Designing a minibinder for a cyclic nucleotide-binding domain

How can one small protein fit a surface that mixes oily side chains, charges and exposed backbone? Hydrophobic patches need cover of the right shape, while polar groups that lose their water need new hydrogen-bond partners. That is the problem posed by this site on a cyclic nucleotide-binding domain-containing protein from an Ignavibacteria bacterium. All structures and binding effects described here are inferred by computation, and none has been measured.

The target sequence: MKEENNNIQVRSSLWSNIFKAESDEQKILDLLRKFPAFADLKKRELKMIRKIVHVREYLPNEIIFYEGDPGVSMFIIESGKVEISHTFKSGIKQELALLFAGDFMGEFSAIVEGFRTATATALTNTRLLIIFRPDLLELINREPSLGVKILLGFSKIFVEKLRNLNRDYLNLYELLHIEKQIEK

The starting binder: MTAKERRIAAARELVKQREKYLRENPHDPGNGTTQVSLMFAKKIADGGEVEEDELVPLLIVAMA

Predicted structure:
Amino acid sequence: MKEENNNIQVRSSLWSNIFKAESDEQKILDLLRKFPAFADLKKRELKMIRKIVHVREYLPNEIIFYEGDPGVSMFIIESGKVEISHTFKSGIKQELALLFAGDFMGEFSAIVEGFRTATATALTNTRLLIIFRPDLLELINREPSLGVKILLGFSKIFVEKLRNLNRDYLNLYELLHIEKQIEK
Amino acid sequence: MTAKERRIAAARELVKQREKYLRENPHDPGNGTTQVSLMFAKKIADGGEVEEDELVPLLIVAMA
Repeated sequence: MKEENNNIQVRSSLWSNIFKAESDEQKILDLLRKFPAFADLKKRELKMIRKIVHVREYLPNEIIFYEGDPGVSMFIIESGKVEISHTFKSGIKQELALLFAGDFMGEFSAIVEGFRTATATALTNTRLLIIFRPDLLELINREPSLGVKILLGFSKIFVEKLRNLNRDYLNLYELLHIEKQIEK
Repeated sequence: MTAKERRIAAARELVKQREKYLRENPHDPGNGTTQVSLMFAKKIADGGEVEEDELVPLLIVAMA
């Protein structure tokens, strides 16, 4: 009787965990598809990405990575809030951006070796999807059809970032030179 | 109208346009750069001073 109750309890808990795990899996897959480089992948291809994704939770004020760290991974925010900041040699910290669920960071490090240019800090309880460059590159090499889609997607991301940087810089440049142009 | 008054007015318009962009384009890859741009544009709109060599954070966040 007691052993049967434990078996029934274990089976019931197993079924509840299976349904919860499938719901959590679908949420992760849905989030991955929102990342532009994965948006056009077939479901089977997206599941290949999922196999190299790590999920990690961060506590408030926990550092995700420091400026100057070797970049080995990218991150997609499942939930929570991330601050991007820079600390000048004077010691002054400057907040640069806030990132929320659906945002991503470190995507250059998913493809190319380099160092973190800024510090990322969890401001609230934060849950991240993490993709390491060696795993992504191995997958791209093993699955060339998938790899072409991924690399084209990253290329579009990088071009869009460059276009936005150029636009934002030029807008500010024009503002700063209004005084110079007029008062000369 | 003075150069400073023109710069403030232009900065206020830029803030309006870039805030609209952020609302309409959540999760765009460039939203970090736009947030830094807004920080400077708002400072100018409030009558503050920004020097060209202070714009390095745009590059920093773009690579983050």

The binder has 64 residues and three helices. Mutations are always in the binder, and any residue numbered above 64 belongs to the target. Each trial mutates the current lead, meaning the best design so far, beginning with the starting binder.

How does the Q35W+L55P variant bind compared with the current lead? It is predicted to bind far more weakly. Q35, in the second helix, rests on A97 and hydrogen-bonds to the backbone of L98; tryptophan keeps only the packing. In the third helix, L55 touches Y169 and L172, whereas proline reaches only L172 and lacks the backbone NH that a helix normally uses. Either change could account for the loss.

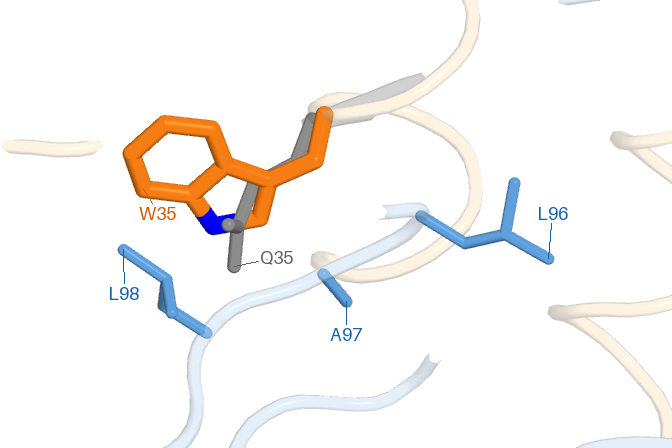
Q35W beside the target's L96, A97 and L98, with the old side chain gray, the new one orange and target residues blue. Each close-up shows one of several predicted models, with close polar atoms joined by dashes; only those that persist from model to model count as bonds in the text.

Does R7W+D28K+V36K+E49K improve binding, or is it a liability? It is a serious predicted liability. In the first helix, tryptophan at 7 adds contacts with I182 and the L175 backbone but gives up arginine's salt bridge to E179. Loop residue 28 loses its hydrogen bond to N164, and K49 only grazes E179. K36 gains a bond to the E95 backbone, yet brings a charge against hydrophobic L96, which may be costly.

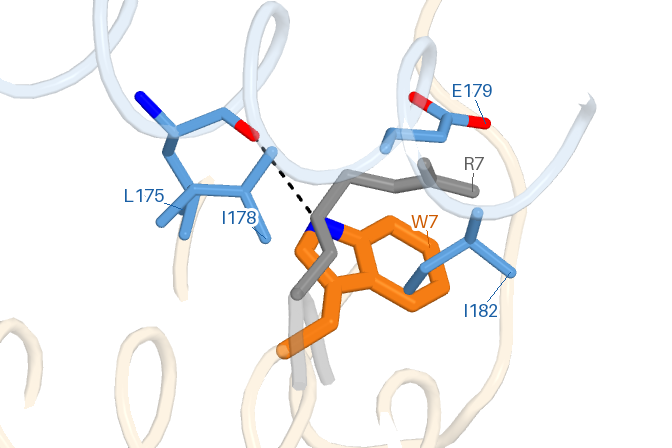
R7W with the target's L175, I178, E179 and I182.

What's the verdict on R7Q+D28S+G30L+L59F? Neutral, with predicted binding about unchanged. Q7 trades the E179 salt bridge for a hydrogen bond to the L175 backbone. S28 removes an acid from beside E160 but also loses the bond to N164. L30 lies against E160, K161 and N164, and F59 extends from L165 to Y169. Gains and losses may cancel, and the salt bridge appears dispensable. The lead stays.

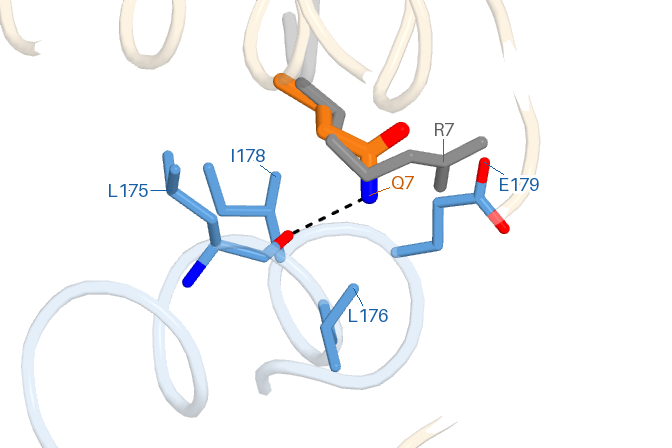
R7Q near the target's L175, L176, I178 and E179.

How does D28N+P29L+E52F+A64N compare with the current lead? Much weaker binding is expected. P29 sits in the loop after the first helix, nestled against F104, I157, E160 and K161. Leucine loses K161 and probably loosens the loop, while N28 has no lasting contact. F52 exchanges a hydrogen bond to Y169 for more packing along the target helix. At the binder's tip, N64 reaches F65 and K161 but loses the backbone bond to G106. These effects cannot be separated.

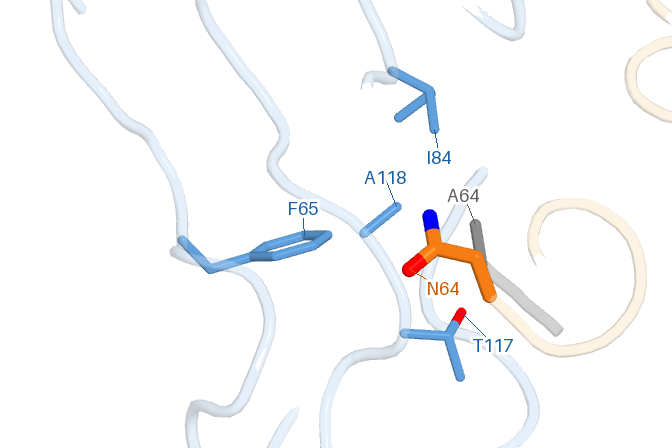
A64N among the target's F65, I84, T117 and A118.

Is P29R+Q35M+A41R+M63F a help or a liability? The prediction makes it a major liability, and no reliable bound arrangement emerges. The new contacts are therefore unknown. The mutations replace the proline against F104, the glutamine bonded to L98, a small residue near L172 and the flexible methionine lying on F108 and T117. Disturbing several of these places together may be more than the interface can absorb.

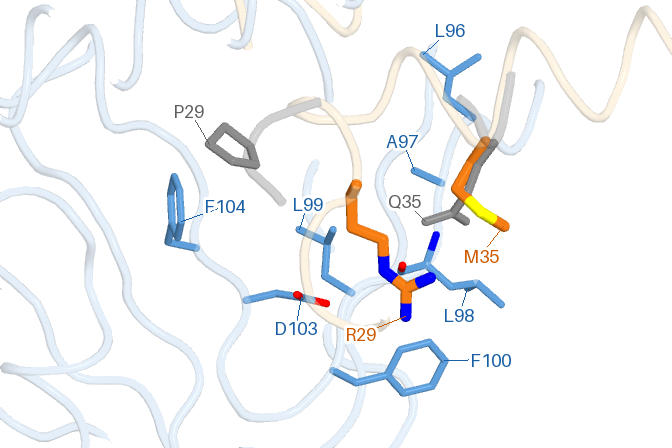
P29R and Q35M, laid onto the lead's pose, near the target's L96 to F100, D103 and F104.

What's the verdict on Y21W+V36G? Unfavourable, with weaker predicted binding. Y21, in the first helix, only brushes E160 and N164, and tryptophan makes firmer contact with N164. Glycine at 36, however, gives up nearly all of valine's packing on L96 and is a poor helix former. That loss is a plausible cause, though the tryptophan may contribute.

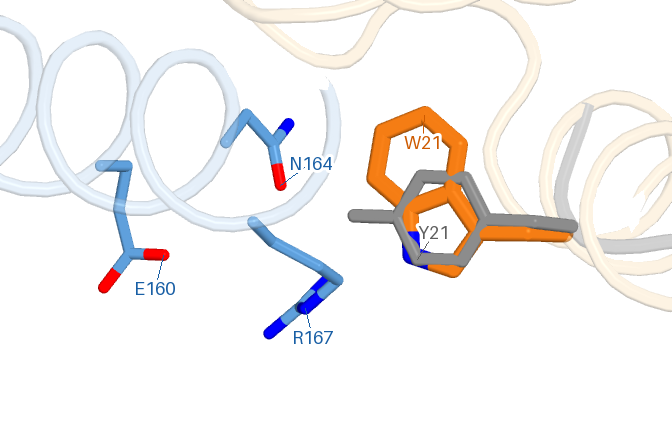
Y21W near the target's E160, N164 and R167.

How does the P29R+Q35F+P57T+V61I variant bind relative to the lead? It binds far more weakly in the model, and the binder shifts on the target. R29 abandons proline's niche, and F35 lies along E95, L96 and A97 without the bond to L98. In the third helix, T57 loses L96, while I61 adds H86 and T117. That extra packing does not rescue the design, perhaps because positions 29 and 35 help hold the binder in register.

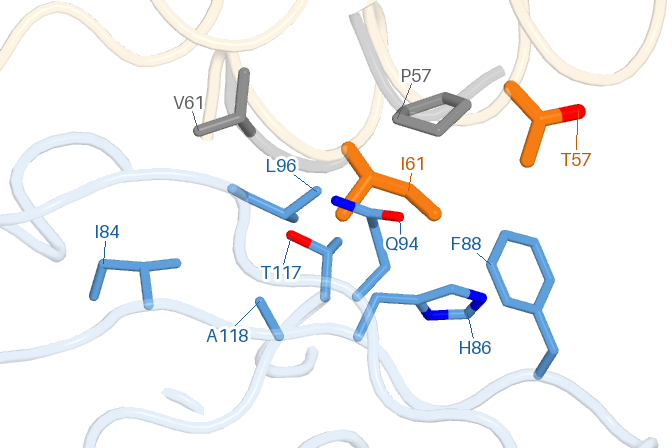
V61I and P57T near the target's H86, F88, L96 and T117.

Does H27N+P57Q improve binding, or is it a liability? It improves predicted binding and becomes the current lead. In the loop, N27 keeps histidine's contact with G102 and hydrogen bond to D103, and adds a bond to the A101 backbone. A short amide, able to donate and accept hydrogen bonds, seems well matched to this turn. Q57 keeps proline's contact with L96 and also reaches F88. Both mutations are carried forward, and either could be responsible.

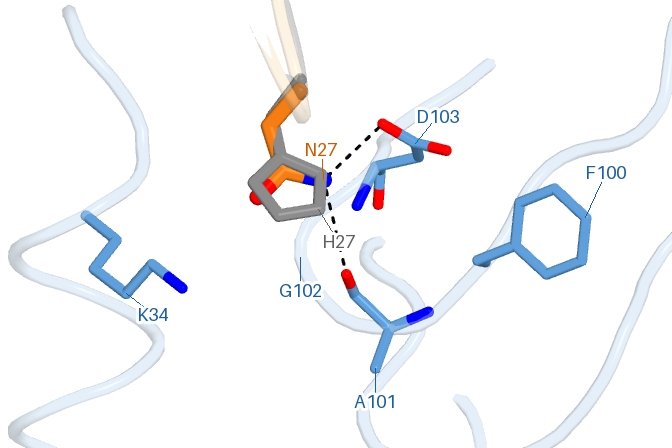
H27N beside the target's F100, A101, G102 and D103.

What's the verdict on R6L+N27T+Q35L+A64H? Strongly unfavourable, as modelled. L6 adds I178 to the existing contact with I182, and H64 reaches I84 while keeping the backbone bond to G106, though not that to T117. T27 and L35 both lose steady contact with the target. The hydrogen bonds to A101, D103 and L98 thus vanish together, which probably outweighs the added packing.

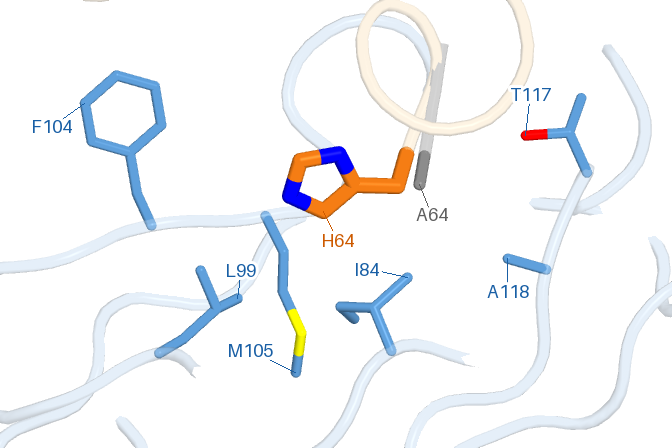
A64H near the target's I84, F104, M105, T117 and A118.

How does R7Q+R18D+D28S+A64V bind compared with the current lead? It is predicted to bind more tightly, and all four mutations pass into the new lead. V64 keeps alanine's backbone bonds to G106 and T117 and adds packing on I84 and A118, suggesting room for a compact hydrophobic side chain. S28 replaces likely repulsion from E160 with a hydrogen bond to it, and Q7 bonds to the L175 backbone. D18, in the first helix, merely swaps one like-charge neighbour, R167, for another, D168, although Y21 now engages N164 and R167. R7Q and D28S appeared earlier in a neutral combination, so V64 is an appealing explanation, but no variant isolates it.

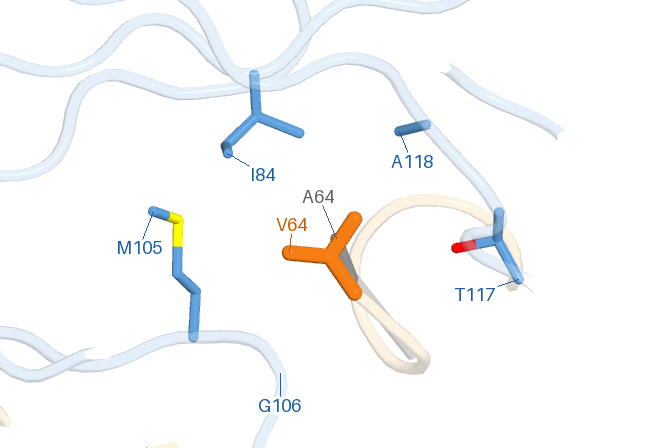
A64V with the target's I84, M105, G106, T117 and A118.

Does Y21R+E52P help binding or hinder it? Neither; it is computed to be about neutral, and the lead is kept. R21 loses tyrosine's hydrogen bond to N164 and still lies against R167, despite their matching charges. Proline at 52 moves the contact from Y173 to L176. It sits near the start of the third helix, where proline is generally easier to accommodate than farther along.

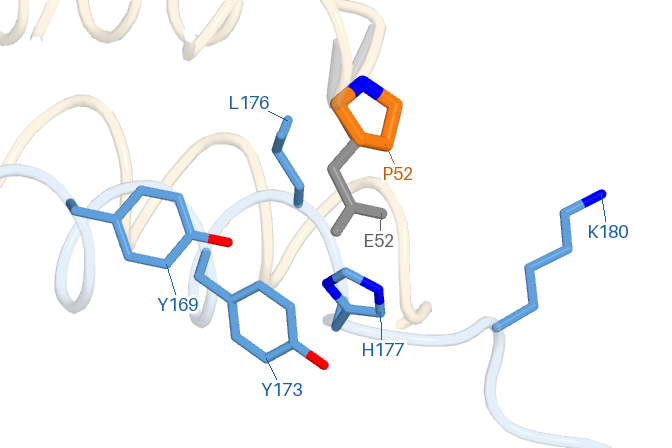
E52P near the target's Y169, Y173, L176, H177 and K180.

What's the verdict on Q7L+L14F+G32A+V64A? Unfavourable: predicted binding falls. L7 spreads over L175, I178, E179 and I182 but cannot make glutamine's hydrogen bond. F14 adds L175 to the contact with N171, and position 32 stays marginal. Returning to alanine at 64 preserves the backbone bonds but gives up I84 and A118. This fits a useful role for valine, and the extra hydrophobic contact on the first helix evidently does not make up for the losses.

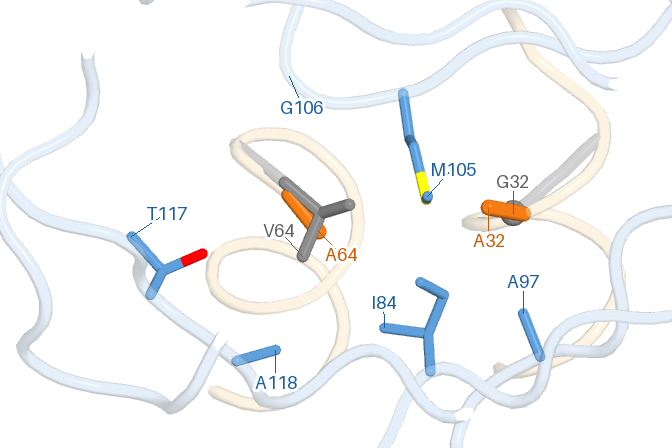
V64A and G32A with the target's I84, A97, G106, T117 and A118.

How does the L59F+A62G variant compare with the lead? It is expected to bind about equally well, so it is not adopted. F59 again keeps L165 and adds Y169. Residue 62 hydrogen-bonds to K161 through its backbone, which glycine can do as well as alanine. Phenylalanine at 59 has now appeared in two neutral combinations, so the ring seems tolerated without offering a clear gain.

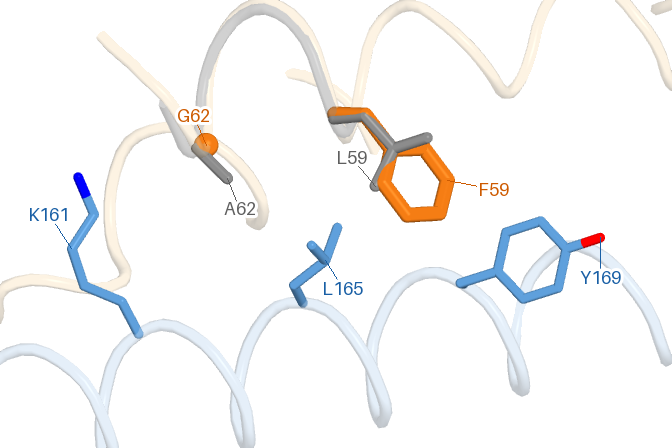
A62G and L59F beside the target's K161, L165 and Y169.

Is N27D+V36I an improvement or a liability? It is a predicted liability. Aspartate has nearly the shape of asparagine, but it cannot donate the same hydrogen bonds and would face the negative charge of D103. It loses the contacts with A101, G102 and D103. Isoleucine at 36, although larger than valine, scarcely reaches L96, and neighbouring Q35 loses its hold on A97 and L98. Even conservative-looking changes can apparently upset a close fit.

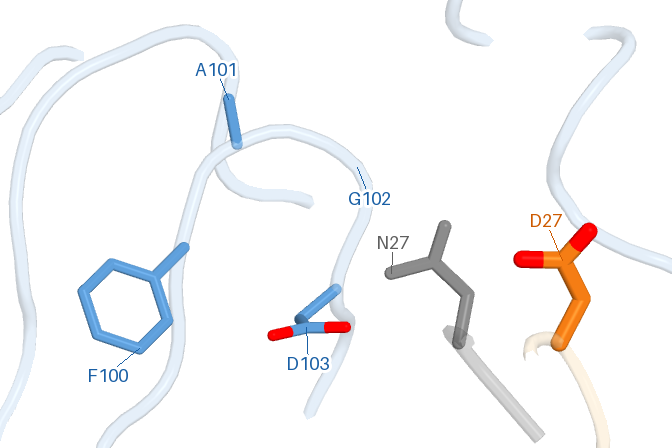
N27D beside the target's F100, A101, G102 and D103.

What's the verdict on R6L+L14M+Y21F+V50N? Unfavourable, with a large drop in computed binding. L6 loses I182, and F21, lacking tyrosine's hydroxyl, loses the N164 bond and most contact with R167. M14 adds L172 and L175, while loop residue N50 stays on L176 and bonds to its backbone. The contacts do not explain so large a drop, especially as Y21R lost the same hydrogen bond in a neutral trial.

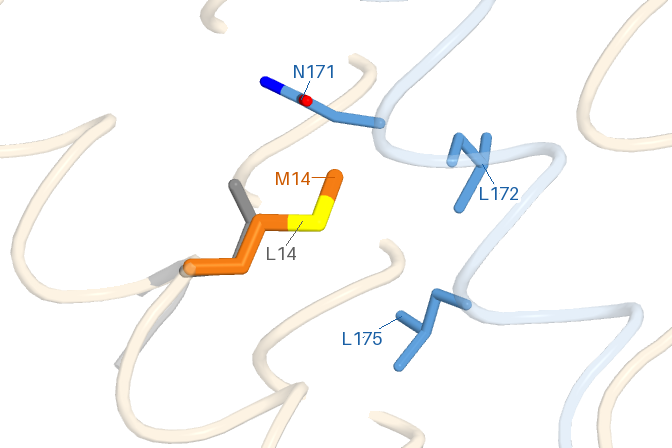
L14M against the target's N171, L172 and L175.

How does L55Y+L59A bind relative to the current lead? More weakly, according to the prediction. Y55 retains leucine's contacts with Y169, L172 and L176 and adds a hydrogen bond to the L172 backbone, though E52 loses Y173. A59 is too short to cover L165 well. Since both leucine and phenylalanine serve at 59, lost hydrophobic bulk is a reasonable explanation, but a cost from the tyrosine remains possible.

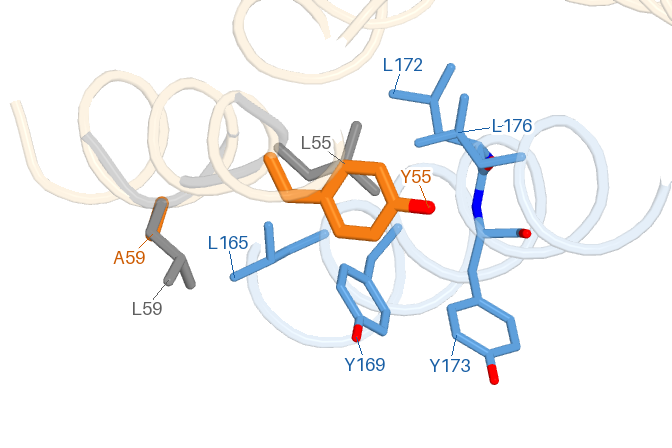
L55Y and L59A along the target's L165, Y169, L172, Y173 and L176.

Does N27K+I44A+L58A+I60L improve binding, or is it a liability? It is a severe liability in the model. K27 bonds to the A101 backbone and forms a salt bridge with D103, which looks chemically sound. However, A44 in the second helix nearly loses L175, and A58 leaves D168, Y169 and L172 for F88 and L96. L60 gives up isoleucine's packing on H86, L96 and T117, along with the backbone bond to T117. The third helix seems to have lost its seating.

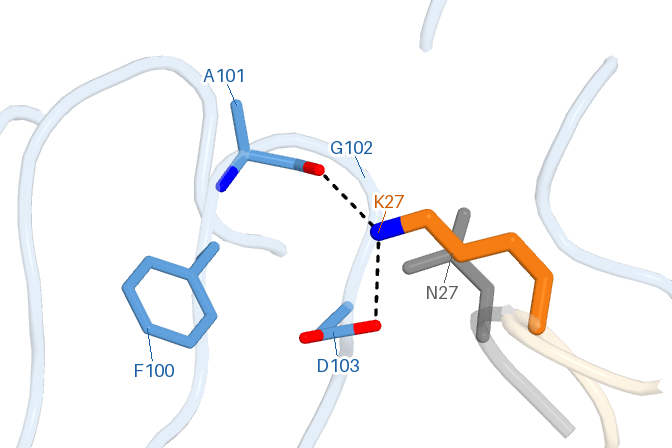
N27K beside the target's F100, A101, G102 and D103.

What's the verdict on A11R+T34D? Very unfavourable for predicted binding, with no dependable model of the complex. In the lead, A11 of the first helix sits against L175, where a long, charged arginine may not fit. T34 of the second helix hydrogen-bonds to R167 and D168, and aspartate would bring a negative charge right beside D168. Both explanations are inferred from the lead's structure.

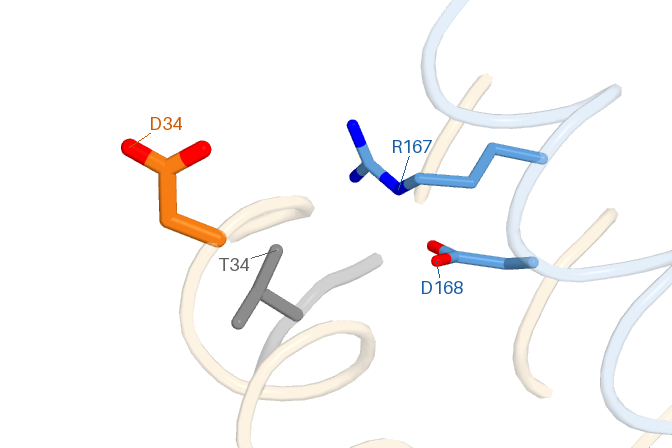
T34D with the target's R167 and D168.

The best design overall carries R7Q+R18D+H27N+D28S+P57Q+A64V. It is predicted to bind far more strongly than the starting binder, and its interface is modelled with confidence.

The final sequence: MTAKERQIAAARELVKQDEKYLRENPNSPGNGTTQVSLMFAKKIADGGEVEEDELVQLLIVAMV

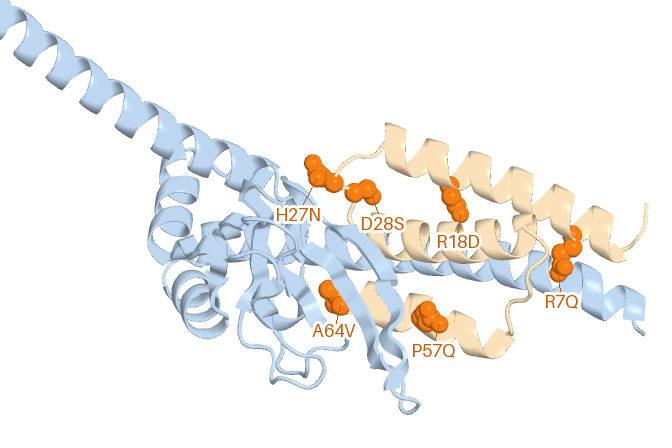
The final complex, with the target pale blue, the binder pale orange and the side chains that differ from the start as orange spheres.

What does this target want from a binder? Because mutations always come in groups here, the preferences are inferences. Along the target helix, the predictions favor hydrophobic cover for L165, Y169, L172, L175 and L176, supplied by the binder's A11, F40, I44, V50, L55, L58 and L59, with phenylalanine also tolerated at 59. Across the strands and nearby loops they favor V36, Q57, I60, V61 and M63, ending in a valine at 64 that touches I84 and A118 while its backbone bonds to G106 and T117.

The polar parts of the site appear to suit neutral hydrogen-bonding side chains: N27 for A101 and D103, S28 for E160, T33 and T34 for D168, Q35 for the L98 backbone and Q7 for the L175 backbone. Proline remains the favored residue at 29, and every variant replacing P29, Q35 or V36 is predicted to bind more weakly. The predictions argue against acids beside D103 or at position 34, against trimming the large hydrophobic residues to alanine, and against trading a well-placed hydrogen bond at 27 or 35 for mere bulk.